Side-chain changes in a nanobody against a YgiT-type zinc finger domain-containing protein

Target sequence, possibly one domain of the full protein: MLCMECGSTAEKGFTTDVTDLGNCLVIVRNVPCYKCTECNEIIYTADVVEHLEKIVESAKKMMQEISIIDYSKVAA

Starting nanobody: QLQLVESGGGLVQAGGSMRLSCAASGTYRIAAFGWHRQAPGKQRELVAKIEYNGTSYDDSVKGRFTISRDNTKNTVYLQMNSLKVEDTAVYYCAAVLEDDGDLLYWGQGTQVTVSS

A model of the two together, with the target as the first chain:
């Protein structure tokens, strides 16, 4: 995959996604992504964003100040 | 093969508005759309980008330009407001596919001319 920002290659990898909802911090580890080798831009696929949004929404319902979740351990 | 077709360019007075469209052929999964522009004597520059997780803009167009996409029509748009003479350029649509190699796809470009 090419990075649109700099034109370099983005390679498959994993990242930690942090969503701050104000009253809850949701940390999702091991999120599949492409990472630009030059500028470190993170790019998600559509399926990953859909799943990530469901994880965050479920964590919001738990009403914890901090949630730490492994992307790979949550059913799609 | 993915083909990108731009439309919507033309002549507009400074302070005016214009909307560009770019239709992508087929049923490809597009990870990112971008609008680039090239003014006479200048290098092509990225002015707006849209990905599944957000948008970004060059500082020169923030607050004036808005990128959006319609996934049901596989189409990306650039709404350009408060146009300035400095916005005069050929505008190119660009796309990157999710599961393609290292390829950046380009449209043929559409001329935008802002007159004072």
């Amino acid at each position: 995959m090419l990075c649109m920002e700099c034109g370099s290659t983005a390679e498959k990898g994993f990242t930690t996604d942090v969503t701050d909802l104000g009253n809850c911090l949701v940390i999702v580890r091991n999120v599949p992504c492409y990472k630009c080798t030059e500028c470190n831009e993170i790019i998600y696929t559509a399926d990953v964003v859909e799943h990530l949004e469901k994880i965050v929404e479920s964590a919001k319902k738990m009403m914890q100040e901090i949630s730490i979740i492994d992307y790979s351990k949550v059913a799609a | 093969q993915l083909q990108l077709v731009e439309s919507g360019g033309g002549l507009v007075q400074a302070g005016g508005s214009m909307r560009l469209s770019c239709a992508a052929s087929g049923t490809y999964r597009i990870a990112a759309f971008g609008w680039h522009r090239q003014a006479p004597g200048k290098q092509r520059e990225l002015v707006a980008k849209i990905e599944y997780n957000g948008t970004s803009y060059d500082d020169s167009v923030k607050g004036r330009f808005t990128i959006s996409r319609d996934n049901t029509k596989n189409t990306v748009y650039l709404q350009m407001n408060s146009l300035k003479v400095e916005d005069t350029a050929v505008y190119y649509c660009a796309a990157v596919l999710e599961d393609d190699g290292d390829l950046l796809y380009w449209g043929q470009g559409t001329q935008v001319t802002v007159s004072s």

The site on this zinc finger protein combines its N-terminal stretch (M1 to G7) with a strand (E41 to I43), a loop (Y44, T45) and the helix that follows (A46, D47, V49, L52). Binder framework and CDR residues surround target M4, while binder K49 forms salt bridges with target E5 and E41. Numbering is sequential along each chain, not an antibody scheme.

However plausible they look, the structures and binding effects here are computed predictions, not measurements. Each step changes the template, meaning the best design so far, and all changes are in the binder.

Step 1 is A32W in CDR1, and it ranks worse. Binder A32 only grazes target M4, and with tryptophan there is no reliable model of the complex. The indole is probably too large for the space.

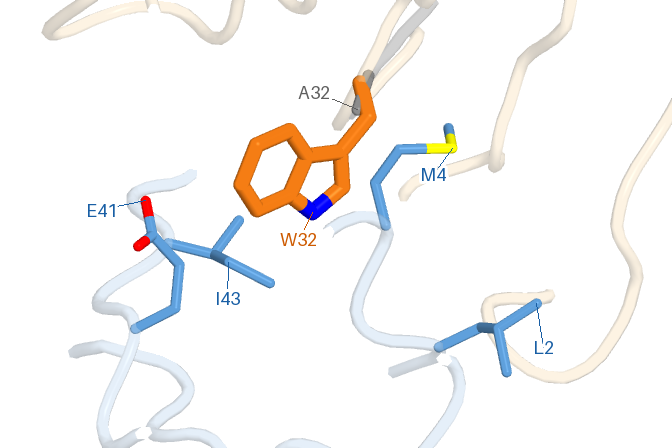
A32W beside target L2, M4, E41 and I43, with the old side chain gray, the new one orange and target residues blue. The close-ups each come from a single predicted structure, whose polar contacts are dashed; the description keeps to bonds found in a majority of the models.

Step 2, A32F/G101T, greatly reduces predicted binding. Binder G101 in CDR3 lightly brushes target M1, and the variant cannot be placed with confidence. Another ring at 32 may crowd target M4, or CDR3 may need glycine's flexibility, but the pair does not separate these effects.

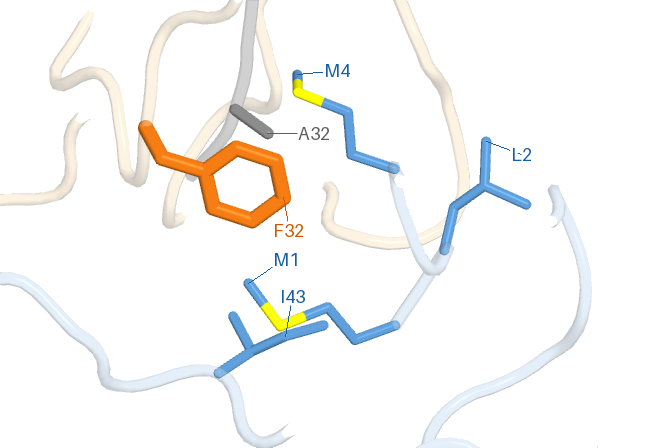
A32F with target M1, L2, M4 and I43.

Step 3 makes F33Y/E98H, which ranks far worse. Binder F33 in CDR1 hardly meets target M4, whereas E98 in CDR3 rests against target T45 and hydrogen bonds to the backbone of target A46. Losing that bond is a plausible cause, though the new pose is uncertain and the added hydroxyl at 33 could contribute.

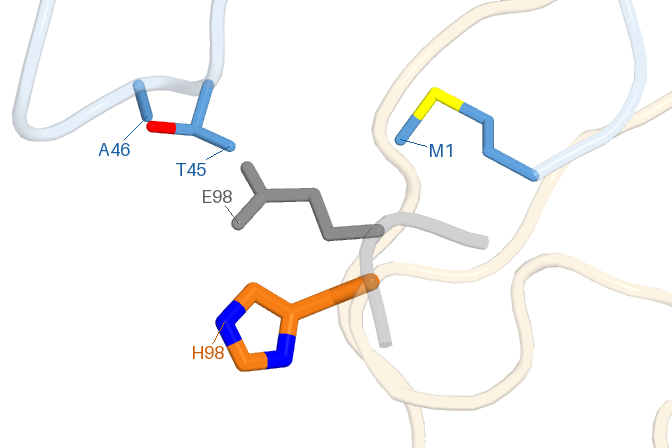
E98H laid onto the template's pose, with target M1, T45 and A46.

With R29D/E98S in step 4, predicted binding is sharply reduced. Binder R29 in CDR1 forms a salt bridge with target D47, which aspartate would be expected to repel. Serine at 98 is probably too short to reach the backbone of target A46. No dependable pose emerges, and either change could be responsible.

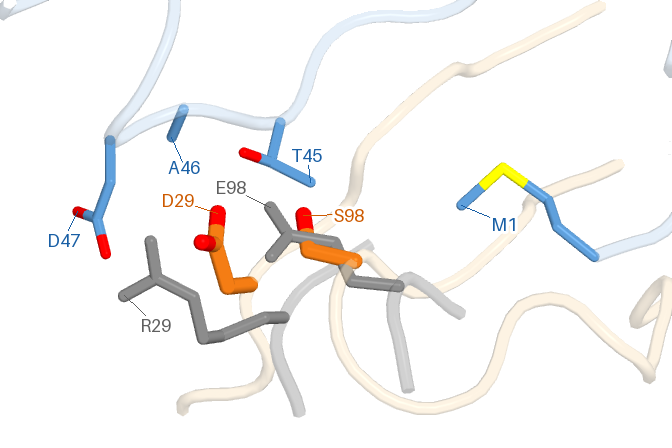
R29D/E98S with target M1, T45, A46 and D47.

Step 5 is E98I alone, and it ranks far worse, so a change at this position is enough to unsettle the modelled complex. Isoleucine might still lie against target T45, but its side chain cannot hydrogen bond to the backbone of target A46, which suggests that the polar contact matters.

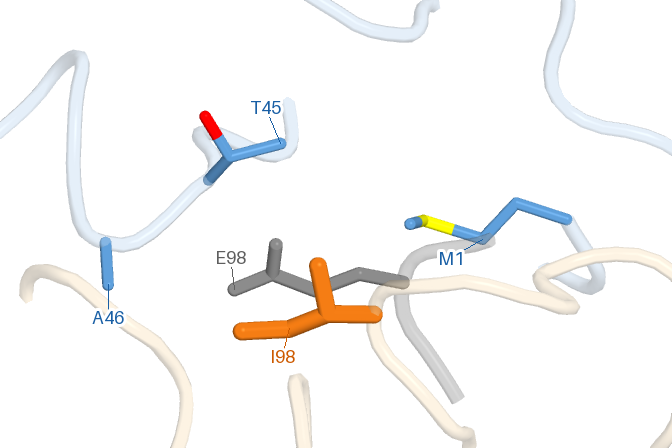
E98I overlaid on the template's pose near target M1, T45 and A46.

Step 6, Y52N/D102S, ranks worse. Binder Y52 in CDR2 covers target T45, A46 and V49. Binder D102 in CDR3 touches target L2 and hydrogen bonds to target T9 and the M1 backbone. Both replacements are smaller and may give up these contacts, but no trustworthy pose shows which matters.

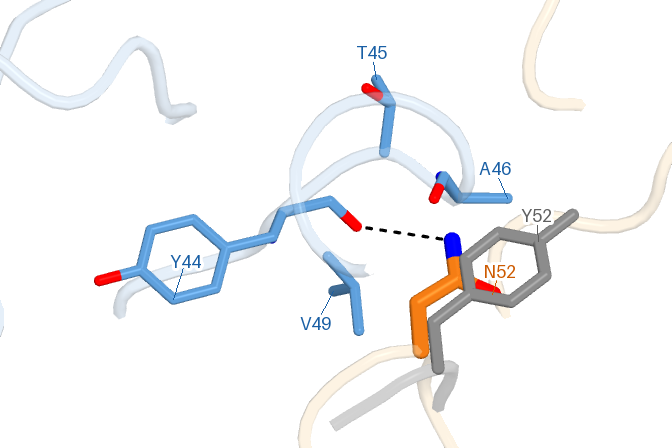
Y52N with target Y44, T45, A46 and V49.

In step 7, D102L reduces predicted binding by a large margin. Leucine has roughly aspartate's shape but cannot make its side-chain hydrogen bonds. The binding mode is unresolved, so lost polar contact near the target's N-terminus is only a likely explanation.

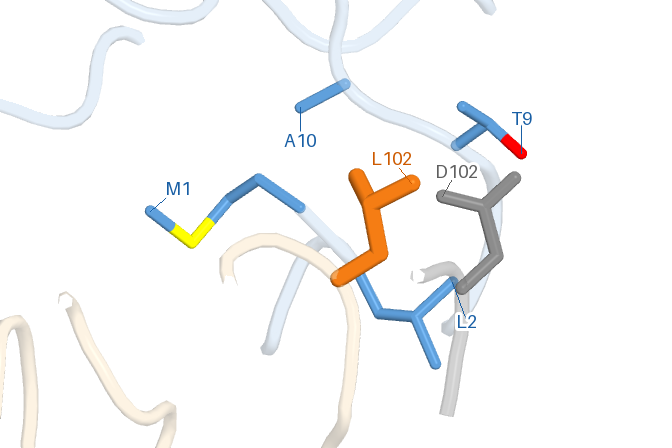
D102L with target M1, L2, T9 and A10.

Step 8 is L104F in CDR3, and predicted binding is improved. Leucine contacts only target M4, while phenylalanine spreads across target L2, C3, M4 and G7. Binder G101 also gains a main-chain hydrogen bond with the backbone of target L2. In exchange, binder H36 leaves target M4, binder V96 eases off target L2, and binder D102 loses its bond to target M1. The broad ring and the backbone pairing appear to outweigh those losses, and this variant becomes the template.

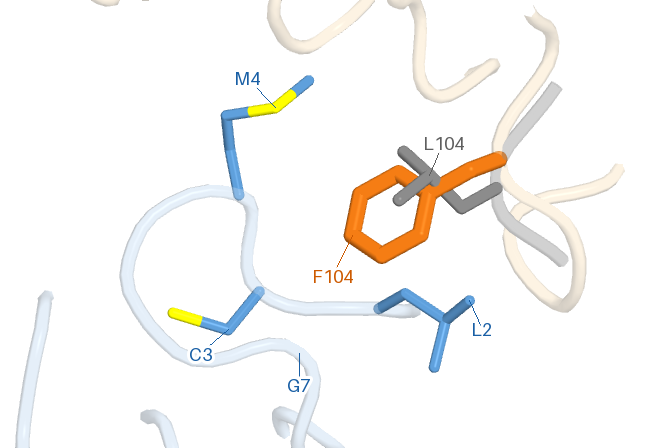
L104F with target L2, C3, M4 and G7.

Step 9, N53I in CDR2, leaves predicted binding essentially unchanged. Asparagine lies against target Y44, and isoleucine keeps that contact while reaching target V49. The extra nonpolar contact brings no clear benefit here, so the template stays.

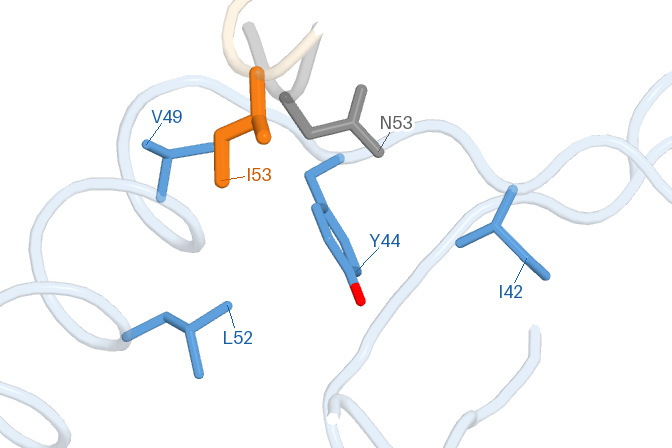
N53I with target I42, Y44, V49 and L52.

Step 10 makes E51K in CDR2 and ranks about the same. Glutamate sits near the like charge of target E41, whereas lysine lies along it, forms a salt bridge and hydrogen bonds to the backbone of target I42. Meanwhile binder A32, which rests on target M4 in this template, loses that contact. This may offset the better charge pairing, and the change is not kept.

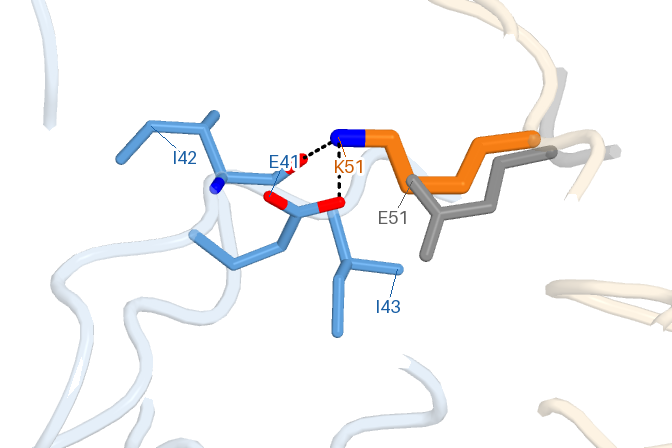
E51K with target E41, I42 and I43.

In step 11, A95P in CDR3 ranks far worse. Alanine makes only glancing contact with target M4, and the variant has no reliable pose. Proline removes a backbone NH and restricts the chain, so it may distort the base of CDR3.

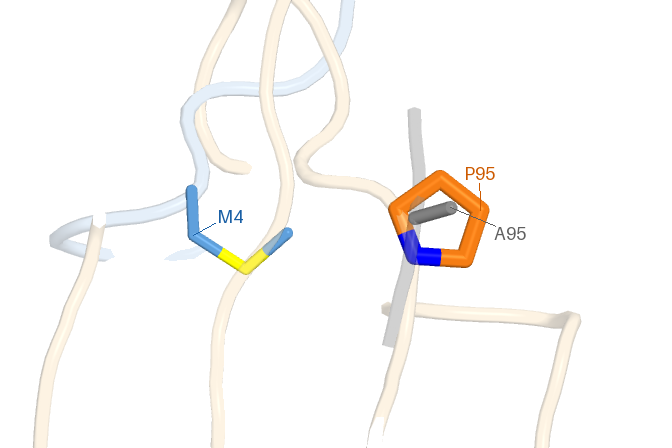
A95P laid onto the template's pose beside target M4.

Step 12 is G34L in CDR1, with predicted binding greatly reduced. Glycine sits at the edge of contact with target M4. The variant cannot be positioned confidently, but leucine plausibly takes up room that the methionine needs.

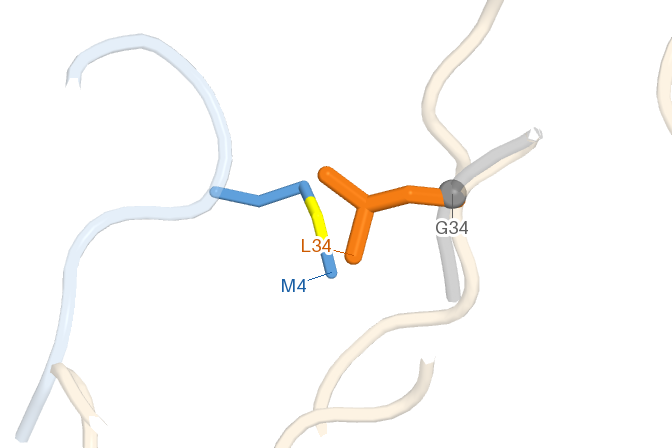
G34L overlaid on the template's pose, with target M4.

Step 13, A32T/E51K, ranks better and becomes the template. Binder K51 again pairs with target E41 and the I42 backbone, and this time position 32 stays against target M4. Binder H36 regains target M4, while binder A94 draws back from it and binder K49 stops packing against target E5. Since E51K alone is neutral, threonine makes the difference in this pair, though it is untested without the lysine. It may be just large enough to hold the methionine where aromatic rings would crowd it.

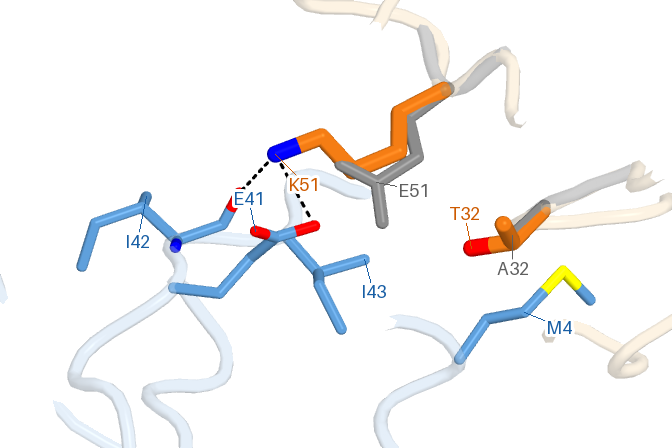
A32T/E51K with target M4, E41, I42 and I43.

After V96I in CDR3, step 14, predicted binding is about unchanged. Valine skims target M1, L2 and M4, and isoleucine presses more closely on the latter two. However, binder F104 loses target C3 and G7, so one contact seems to be traded for another. The template keeps valine.

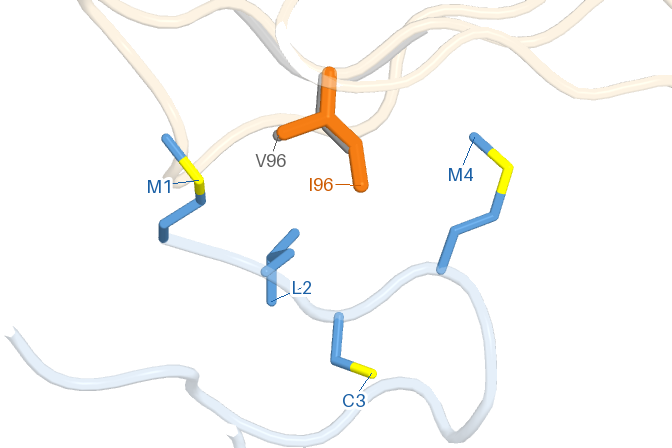
V96I with target M1, L2, C3 and M4.

Step 15 puts A94L at the start of CDR3 and ranks far worse. Alanine is only just in reach of target M4, and leucine yields no convincing complex. As at position 34, there is probably no room for the bulk.

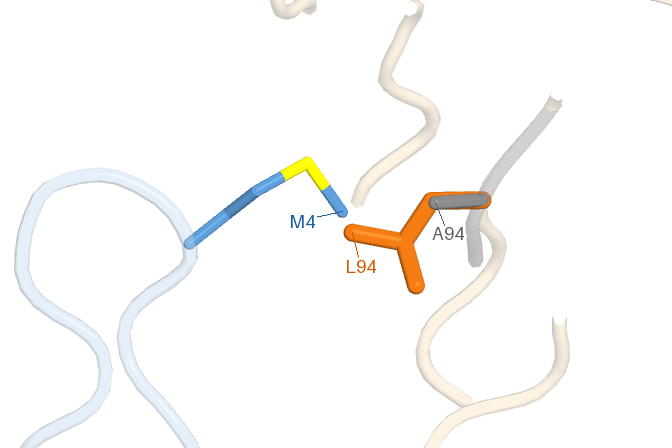
A94L laid onto the template's pose next to target M4.

Step 16 applies N53I to the current template, and predicted binding is improved. Here asparagine touches target Y44 and hydrogen bonds to the backbone of target I42. Isoleucine gives up that bond and contacts target Y44 and V49, as in step 9. Now binder K51 also settles against target I43, and target E5 gains packing from binder K49 and a hydrogen bond from binder S56. The benefit seems to depend on having T32 and K51 in place. I53 is carried forward.

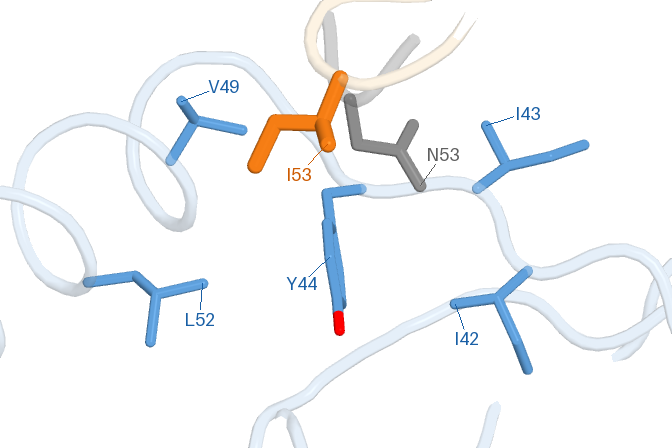
N53I with target I42, I43, Y44, V49 and L52.

Step 17, I53E/A95F, ranks far worse. Glutamate would put a charge on the largely nonpolar patch at target Y44 and V49, and phenylalanine adds bulk where alanine scarcely reaches target M4. With both changed and no reliable pose, neither can be singled out.

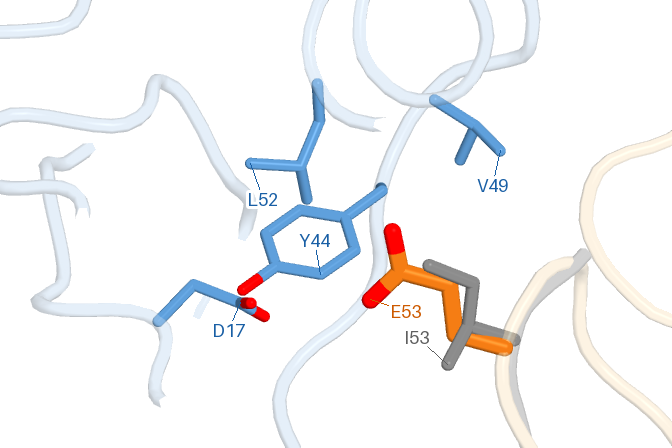
I53E overlaid on the template's pose, with target D17, Y44, V49 and L52.

The best design of the series carries A32T/E51K/N53I/L104F. It ranks far better than the start, and its interface is predicted with confidence.

Its sequence: QLQLVESGGGLVQAGGSMRLSCAASGTYRIATFGWHRQAPGKQRELVAKIKYIGTSYDDSVKGRFTISRDNTKNTVYLQMNSLKVEDTAVYYCAAVLEDDGDLFYWGQGTQVTVSS

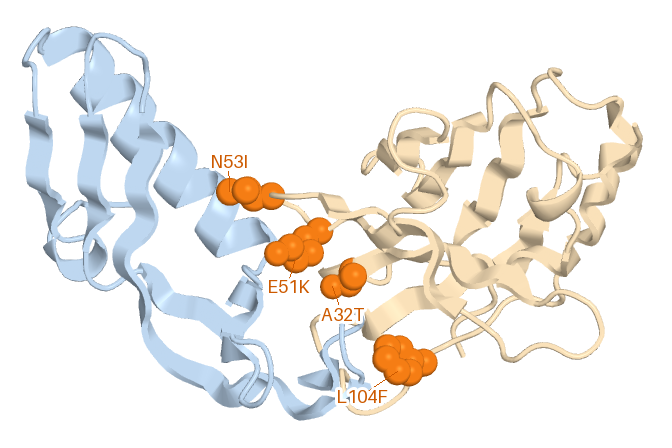
The whole final complex, with the target pale blue, the binder pale orange and the side chains of A32T/E51K/N53I/L104F as orange spheres.

The predictions favor a binder that encloses target M4 without crowding it. Binder T32, H36, L46, K49 and F104 form that enclosure, with the F104 ring extending over target L2 and C3. Nearby, binder A31 meets target M1 and binder G101 pairs with the backbone of target L2.

Around this center, the target's acids suit positive partners: binder K49 for target E5 and E41, binder K51 for target E41, and binder R29 for target D47. The target surface from Y44 to V49 suits an aromatic at binder 52 and, alongside T32 and K51, an isoleucine at 53. Binder E98 and S56 supply hydrogen bonds to the target's A46 backbone and E5, respectively. The predictions argue against aromatics at binder 32, bulk at 34 or 94, proline at 95, and nonpolar replacements for the acids at 98 and 102.